# A helical minibinder against ribosomal protein uS19

The binder covered a largely helical surface of small ribosomal subunit protein uS19 from a Candidatus Woesearchaeota archaeon, where aromatic and aliphatic side chains lay among polar and charged ones. The 68-residue minibinder met this surface with its first and third helices.

Target sequence: MAKILRWYGKTDEEIKALPFKEFLNFVPSRARRTLQREMTQQQKRLMQKLSTDDRDLKTRSSNVIIVPSMLGKTIKIYNGKEYFPVEINSEMLGHYLGEFVITRKMVTHGSAGLGATKSSRAVSAK

Starting binder: SAWELVWDLFRLLGKLRRMVRSGGASPEEIREVVRELIEVMRRLMRRGRKYRRIVRTAAKQIFRILRQ

Structure prediction before any mutation:
């Protein structure tokens, strides 16, 4: 059985057909604010490559927002050491590409850094 | 905004791709989508030279899709 992943009740094809303003309603406020500003150069470069059938989808920018045109594609993002492939699915929409990159020696810092000690500090600060 | 124009560009390219591959769309329906694509491309060009590469790539994709 093919994996059927739905995003707010929508199939990938329905998501790709969404008008821009409707998509804005489904993304976190940080991404929404970014989508209302001018595109960064790195976002433009990746969007340009997406409009081709170019299989070498690479970026060094973790600040690229994941959009419907990227669904089903594999994008390589530089993690500080090498390009790491990330396969895009609908659960990633409206998030930044850097959120899905395994960077830095994650084994020693990543998941543990989001633990109780860190969260209590983050809640009280900023 | 430029985001909305680029968004429409990808949405319409996808629509064109589906119409041609399915074989169910009339030539007039295809021409209308191409007309919409050209209009979005013109609007992107008015936004600035920094969108020139995206527009050129989209134009190449239109021709590639229609050759299928």
């Amino acid at each position: 059985m093919a994996k059927i992943l739905r995003w707010y009740g929508k199939t990938d094809e329905e998501i790709k057909a969404l008008p821009f303003k409707e998509f804005l309603n489904f993304v976190p406020s940080r991404a929404r604010r970014t989508l209302q500003r001018e595109m960064t150069q790195q976002q433009k470069r990746l969007m340009q490559k997406l409009s081709t059938d170019d299989r070498d989808l690479k970026t060094r920018s973790s600040n690229v927002i994941i959009v419907p045109s990227m669904l089903g594609k594999t994008i390589k993002i530089y993690n500080g050491k090498e390009y790491f492939p990330v396969e895009i699915n609908s659960e990633m929409l409206g998030h930044y590409l850097g959120e899905f990159v395994i960077t830095r020696k994650m084994v020693t810092h990543g998941s543990a850094g989001l633990g109780a000690t860190k969260s209590s500090r983050a809640v009280s600060a900023k | 905004s430029a985001w909305e124009l680029v968004w429409d560009l990808f949405r319409l390219l996808g629509k064109l791709r589906r119409m041609v591959r399915s074989g169910g769309a009339s030539p007039e329906e295809i021409r209308e989508v191409v007309r919409e694509l050209i209009e979005v491309m013109r609007r992107l060009m008015r936004r600035g030279r920094k969108y020139r590469r995206i527009v050129r790539t989209a134009a190449k994709q239109i021709f590639r899709i229609l050759r299928q």

All structures and outcomes were computed rather than measured, with each effect judged by comparing predicted interfaces. Each candidate was made from, and compared with, the best design so far, called the reference.

## 1. Trp3 to Ser

Changing the binder's Trp3 to Ser, in helix 1, was predicted to be tolerated, and the reference stayed unchanged. Tryptophan had rested against target Phe20, Leu35, Met39, Gln43 and Val67. Serine still touched Phe20 and Met39 and hydrogen-bonded to the backbone of Leu35 and Met39, perhaps offsetting the lost packing.

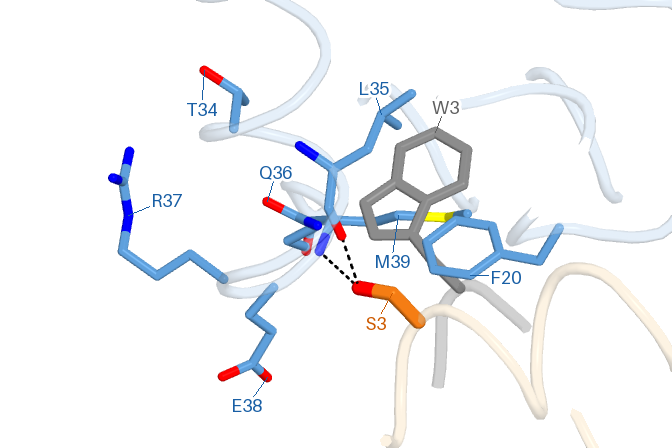
Trp3 to Ser, with the old side chain gray, the new one orange, and target residues including Phe20, Leu35 and Met39 blue. Only one of the repeated predictions is pictured each time, with dashes for its possible hydrogen bonds; the text follows the consensus of the predictions, so the two can differ.

## 2. Trp7 to Tyr

Trp7 to Tyr, in helix 1, was predicted to be advantageous and entered the reference. Tyrosine kept the hydrogen bond to the target's Leu18 backbone and the packing against Pro19, Phe20, Phe23 and Pro68, giving up Val67. Binder Val6 now reached target Met47, suggesting that the smaller ring let the helix settle better.

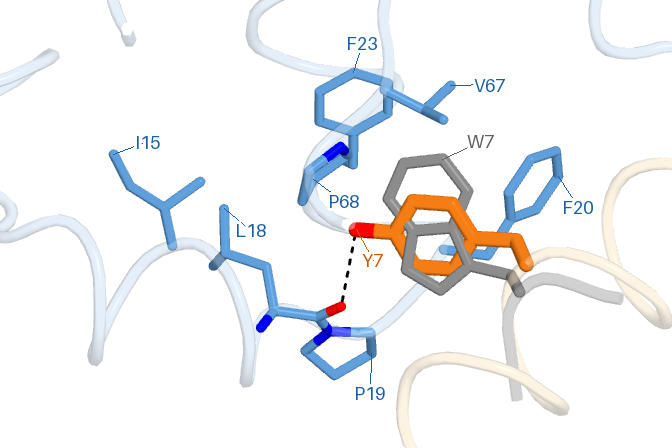
Trp7 to Tyr beside target Leu18, Pro19, Phe20, Phe23 and Pro68.

## 3. Glu32 to Arg

The prediction for Glu32 to Arg was neutral, so the mutation was not retained. Neither side chain at this helix 2 position made steady contact with the target, which probably explained why reversing the charge mattered little.

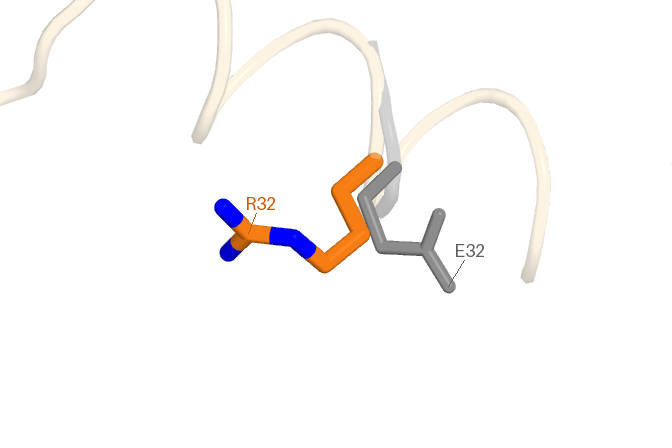
Glu32 to Arg, with no target residue near enough to draw.

## 4. Arg64 to Gln

In helix 3, Arg64 to Gln was predicted to be tolerated, without displacing the reference. A salt bridge to target Asp53 disappeared, as did the one between binder Lys50 and target Glu38. These charge pairs therefore appeared dispensable here.

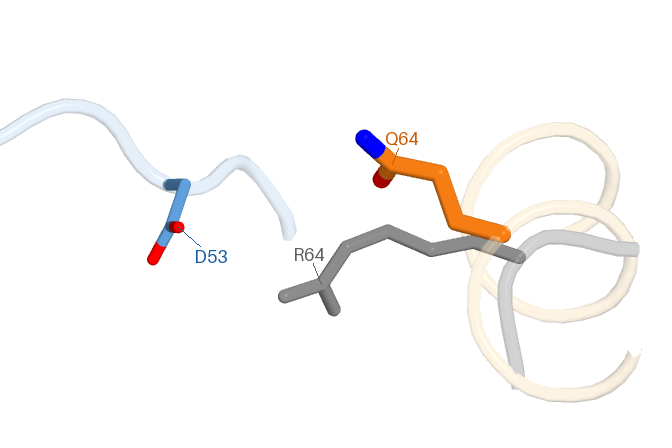
Arg64 to Gln near target Asp53.

## 5. Trp3 to Ser

Now made alongside Tyr7, Trp3 to Ser was predicted to be advantageous and was carried forward. Serine again traded broad hydrophobic packing for hydrogen bonds to the backbone of target Leu35 and Met39, while binder Arg17 gained one to the backbone of target Ser51. Since the same mutation had been neutral with Trp7, its value seemed to depend on the residue one helical turn away.

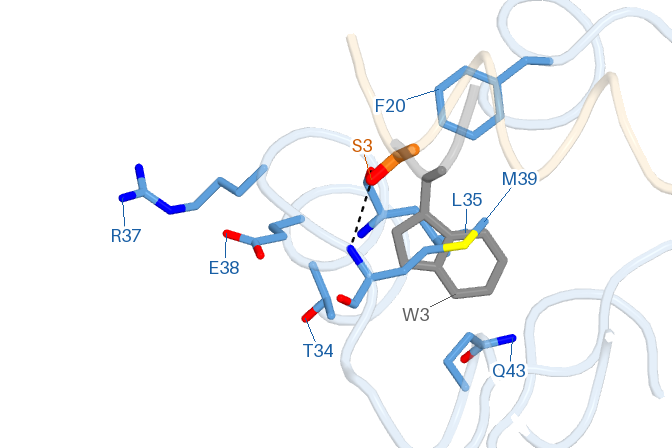
Trp3 to Ser among target Phe20, Leu35, Met39 and Gln43.

## 6. Ser3 to Asn

Ser3 to Asn was predicted to be severely damaging, so serine stayed. Asparagine hydrogen-bonded to the target backbone at Gln36 and Arg37 as well as Leu35 and Met39, but no longer packed against Phe20 or Met39. Binder Val6 also lost target Met47. The longer side chain may have nudged the helix out of place, at a cost that extra hydrogen bonds could not repay.

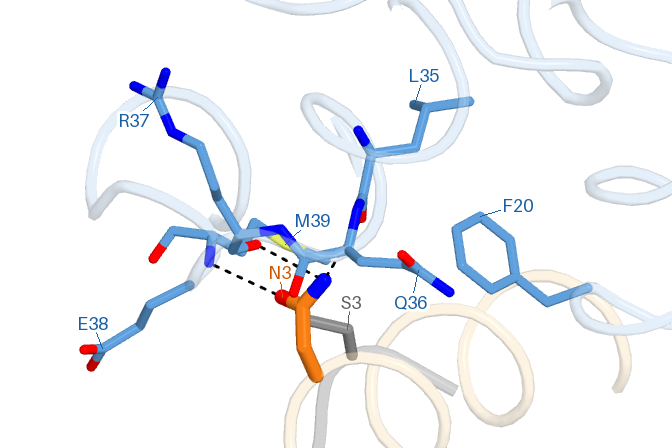
Ser3 to Asn beside target Phe20 and Leu35 through Met39.

## 7. Glu4 to Met

Replacing Glu4 with Met in helix 1 made no appreciable predicted difference, and the reference stood. Both side chains leaned on target Phe20, so this contact apparently did not need a negative charge.

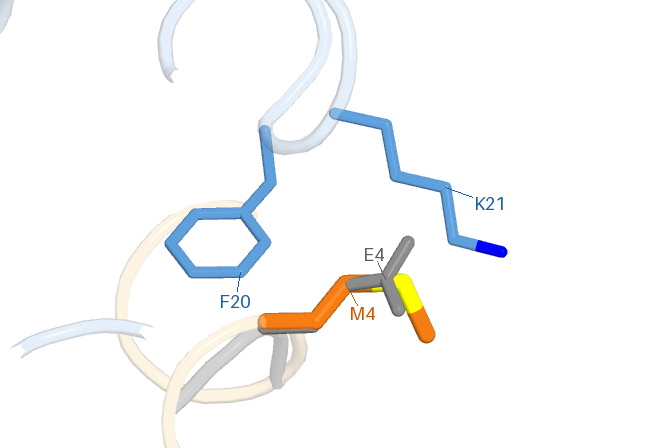
Glu4 to Met next to target Phe20 and Lys21.

## 8. Arg11 to Tyr and Ile54 to Ser

Together, Arg11 to Tyr in helix 1 and Ile54 to Ser in helix 3 were predicted to be strongly damaging and were dropped. Tyr11 kept contact with target Ala17 and added Lys16, but Ser54 lost isoleucine's packing against target Lys44 and Gln48. The binder shifted, and its Tyr7 lost the hydrogen bond to target Leu18. Neither mutation could be blamed alone.

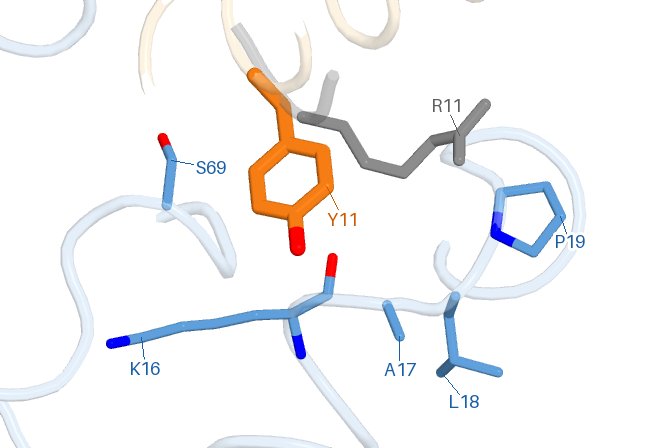
Arg11 to Tyr near target Lys16, Ala17 and Leu18.

## 9. Tyr7 to Met

Tyr7 to Met was predicted to be highly damaging and was not kept. The binder could no longer be placed reliably, leaving its new contacts unknown. Methionine lacked the ring and hydrogen-bond donor with which both tyrosine and tryptophan had engaged the target around Phe20 and Leu18, a plausible cause.

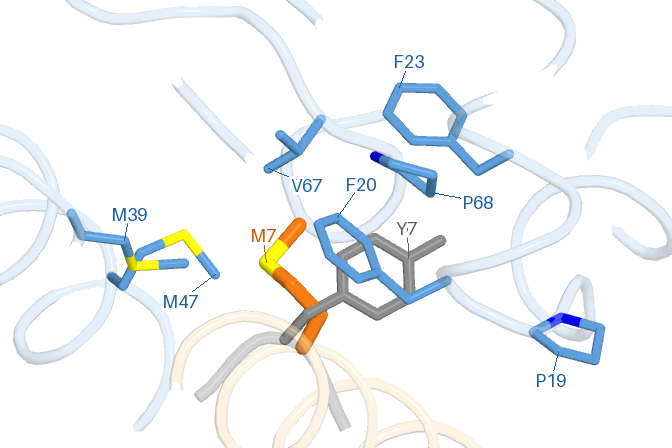
Tyr7 to Met with target Pro19, Phe20, Phe23 and Pro68.

## 10. Phe10 to Met

Further along helix 1, Phe10 to Met was predicted to be tolerated, though the reference kept phenylalanine. Methionine preserved contact with target Met47 and Ser51 while losing Gln48. Hydrophobic bulk without a ring seemed sufficient here.

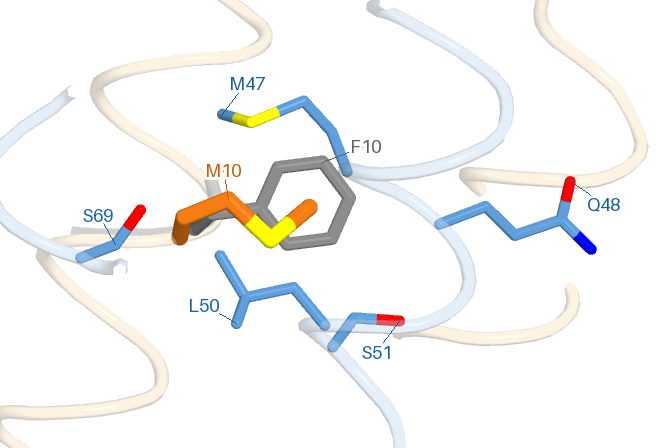
Phe10 to Met beside target Met47, Gln48 and Ser51.

## 11. Arg21 to Tyr

The candidate carrying Arg21 to Tyr was predicted to match the reference and did not replace it. This helix 1 arginine had formed a salt bridge with target Asp53, whereas tyrosine found no lasting partner. The bridge appeared to contribute little.

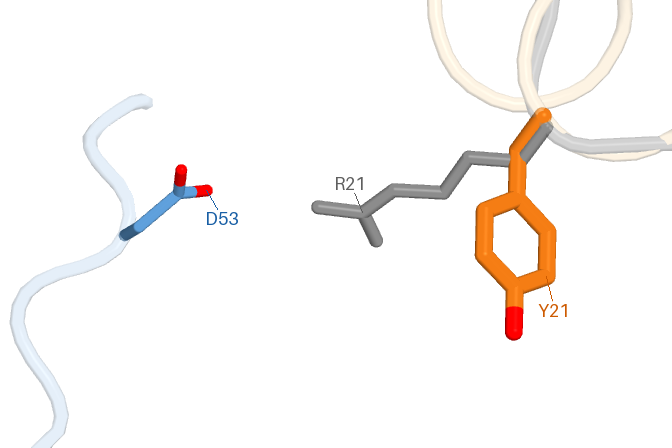
Arg21 to Tyr near target Asp53.

## 12. Gln61 to Asn

Shortening Gln61 to Asn in helix 3 was predicted to be tolerated but was not carried forward. Packing against target Thr52 gave way to a hydrogen bond with Ser51, apparently an even trade on this polar patch.

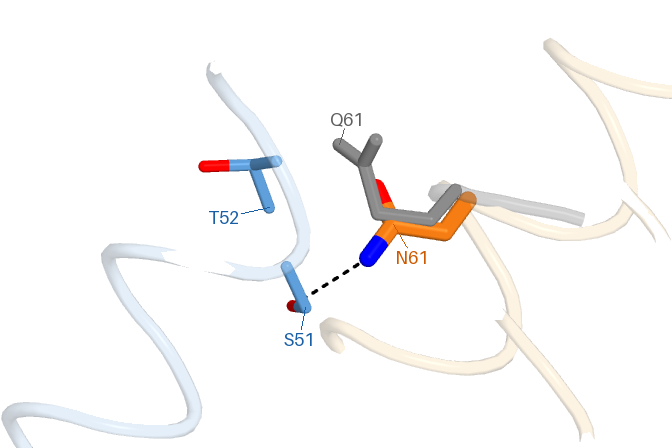
Gln61 to Asn beside target Ser51 and Thr52.

## 13. Tyr7 to Ala and Ile54 to Phe

Combining Tyr7 to Ala with Ile54 to Phe was predicted to be severely damaging, and the reference stood. No dependable binding arrangement emerged. Alanine removed the ring that had lain against target Phe20 and Phe23, while phenylalanine added bulk where isoleucine had met Lys44 and Gln48. Candidate 9 suggested that losing tyrosine could suffice, but the effects were not separated.

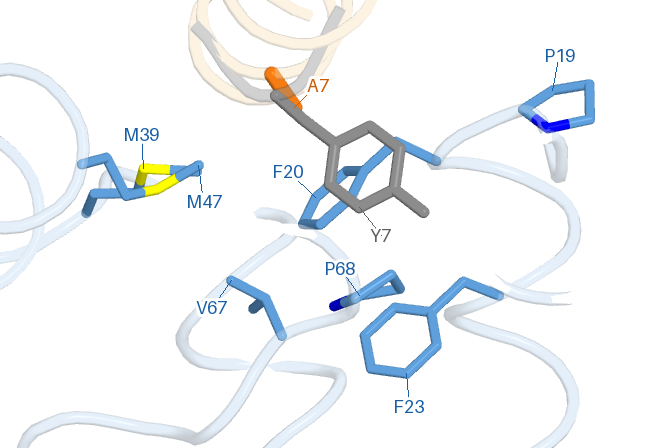
Tyr7 to Ala with target Pro19, Phe20, Phe23 and Pro68.

## 14. Arg17 to Lys and Thr57 to Ser

Arg17 to Lys in helix 1, paired with Thr57 to Ser in helix 3, was predicted to be advantageous, and both joined the reference. Lysine kept the hydrogen bond to the target's Ser51 backbone and added a salt bridge with Asp53. Serine preserved threonine's packing and hydrogen bond with target Gln48, and binder Gln61 gained a hydrogen bond to target Ser51. The added polar contacts may have helped, although neither mutation was tested alone.

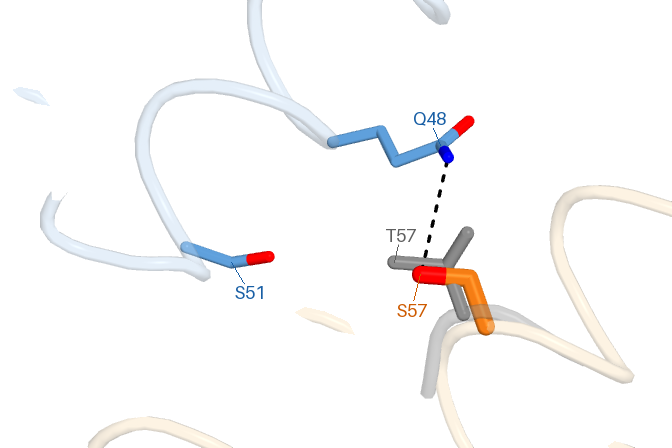
Thr57 to Ser next to target Gln48 and Ser51.

## 15. Ile54 to Lys and Ser57 to Tyr

A strongly damaging effect was predicted for Ile54 to Lys with Ser57 to Tyr, and neither was retained. Lys54 still touched target Lys44, bringing like charges together. Tyr57 reached target Ser51 and Thr52 but lost the hydrogen bond to Gln48, while binder Val6 parted from target Lys44 and Met47. Charge, bulk or both could have been responsible.

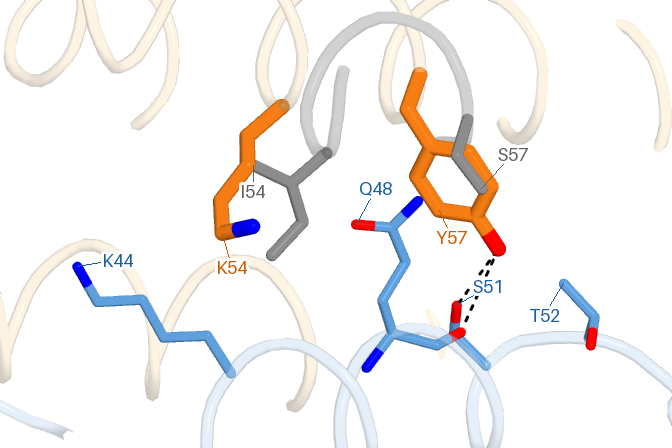
Ile54 to Lys and Ser57 to Tyr with target Lys44, Gln48, Ser51 and Thr52.

## 16. Ser1 to Tyr and Ser3 to Leu

Ser1 to Tyr plus Ser3 to Leu was predicted to be highly damaging and was discarded. The binder's position became uncertain. Its terminal Ser1 had only grazed target Phe20 and Gln36, whereas Ser3 had hydrogen-bonded to the target backbone, which a leucine side chain cannot do. That made position 3 the likelier cause, though tryptophan had been accommodated there without those bonds.

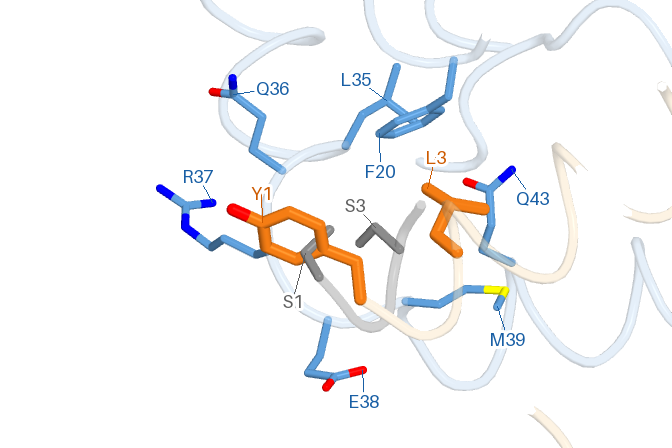
Ser1 to Tyr and Ser3 to Leu near target Phe20, Leu35, Gln36 and Met39.

## 17. Met45 to Leu

Met45 to Leu was predicted to be tolerated and left the reference unchanged. Neither residue engaged the target steadily from helix 2, consistent with a conservative swap outside the interface.

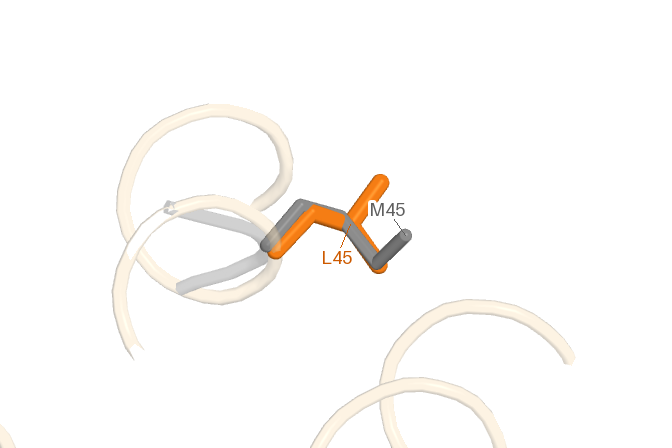
Met45 to Leu, with no target residue close enough to show.

## The final design and what the target favored

Candidate 14 was the best overall, with a confidently modelled interface predicted to be far better than the starting one. It carried Trp3 to Ser, Trp7 to Tyr, Arg17 to Lys and Thr57 to Ser.

Final binder: SASELVYDLFRLLGKLKRMVRSGGASPEEIREVVRELIEVMRRLMRRGRKYRRIVRSAAKQIFRILRQ

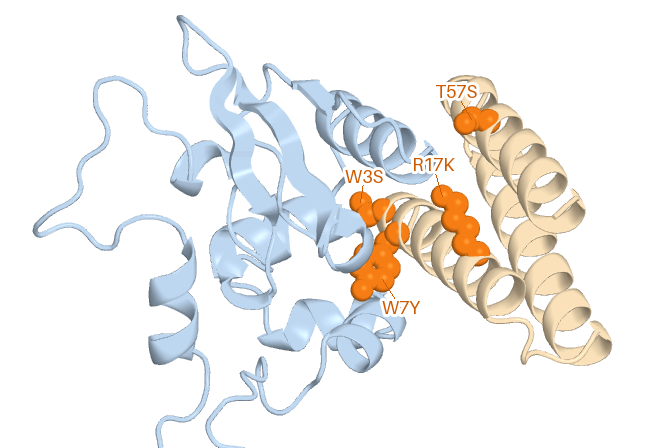
The final complex, with the target pale blue, the binder pale orange and the side chains that differ from the start as orange spheres.

The predictions favored tyrosine at binder position 7, with its ring against target Pro19, Phe20, Phe23 and Pro68 and a hydrogen bond to the Leu18 backbone. Alongside it, they favored a small, polar serine at position 3, bonded to the backbone of target Leu35 and Met39. Position 10 accepted either phenylalanine or methionine against target Met47. Lys17 and Ser57 were favored as a pair, facing target Asp53 and Gln48 respectively, while binder positions 4, 21, 32, 45, 61 and 64 each tolerated the substitution tried.

The predictions argued against removing the ring at position 7 or placing asparagine, and probably leucine, at position 3. They also suggested keeping Ile54 against target Lys44 and keeping position 57 small, although that evidence came only from paired mutations.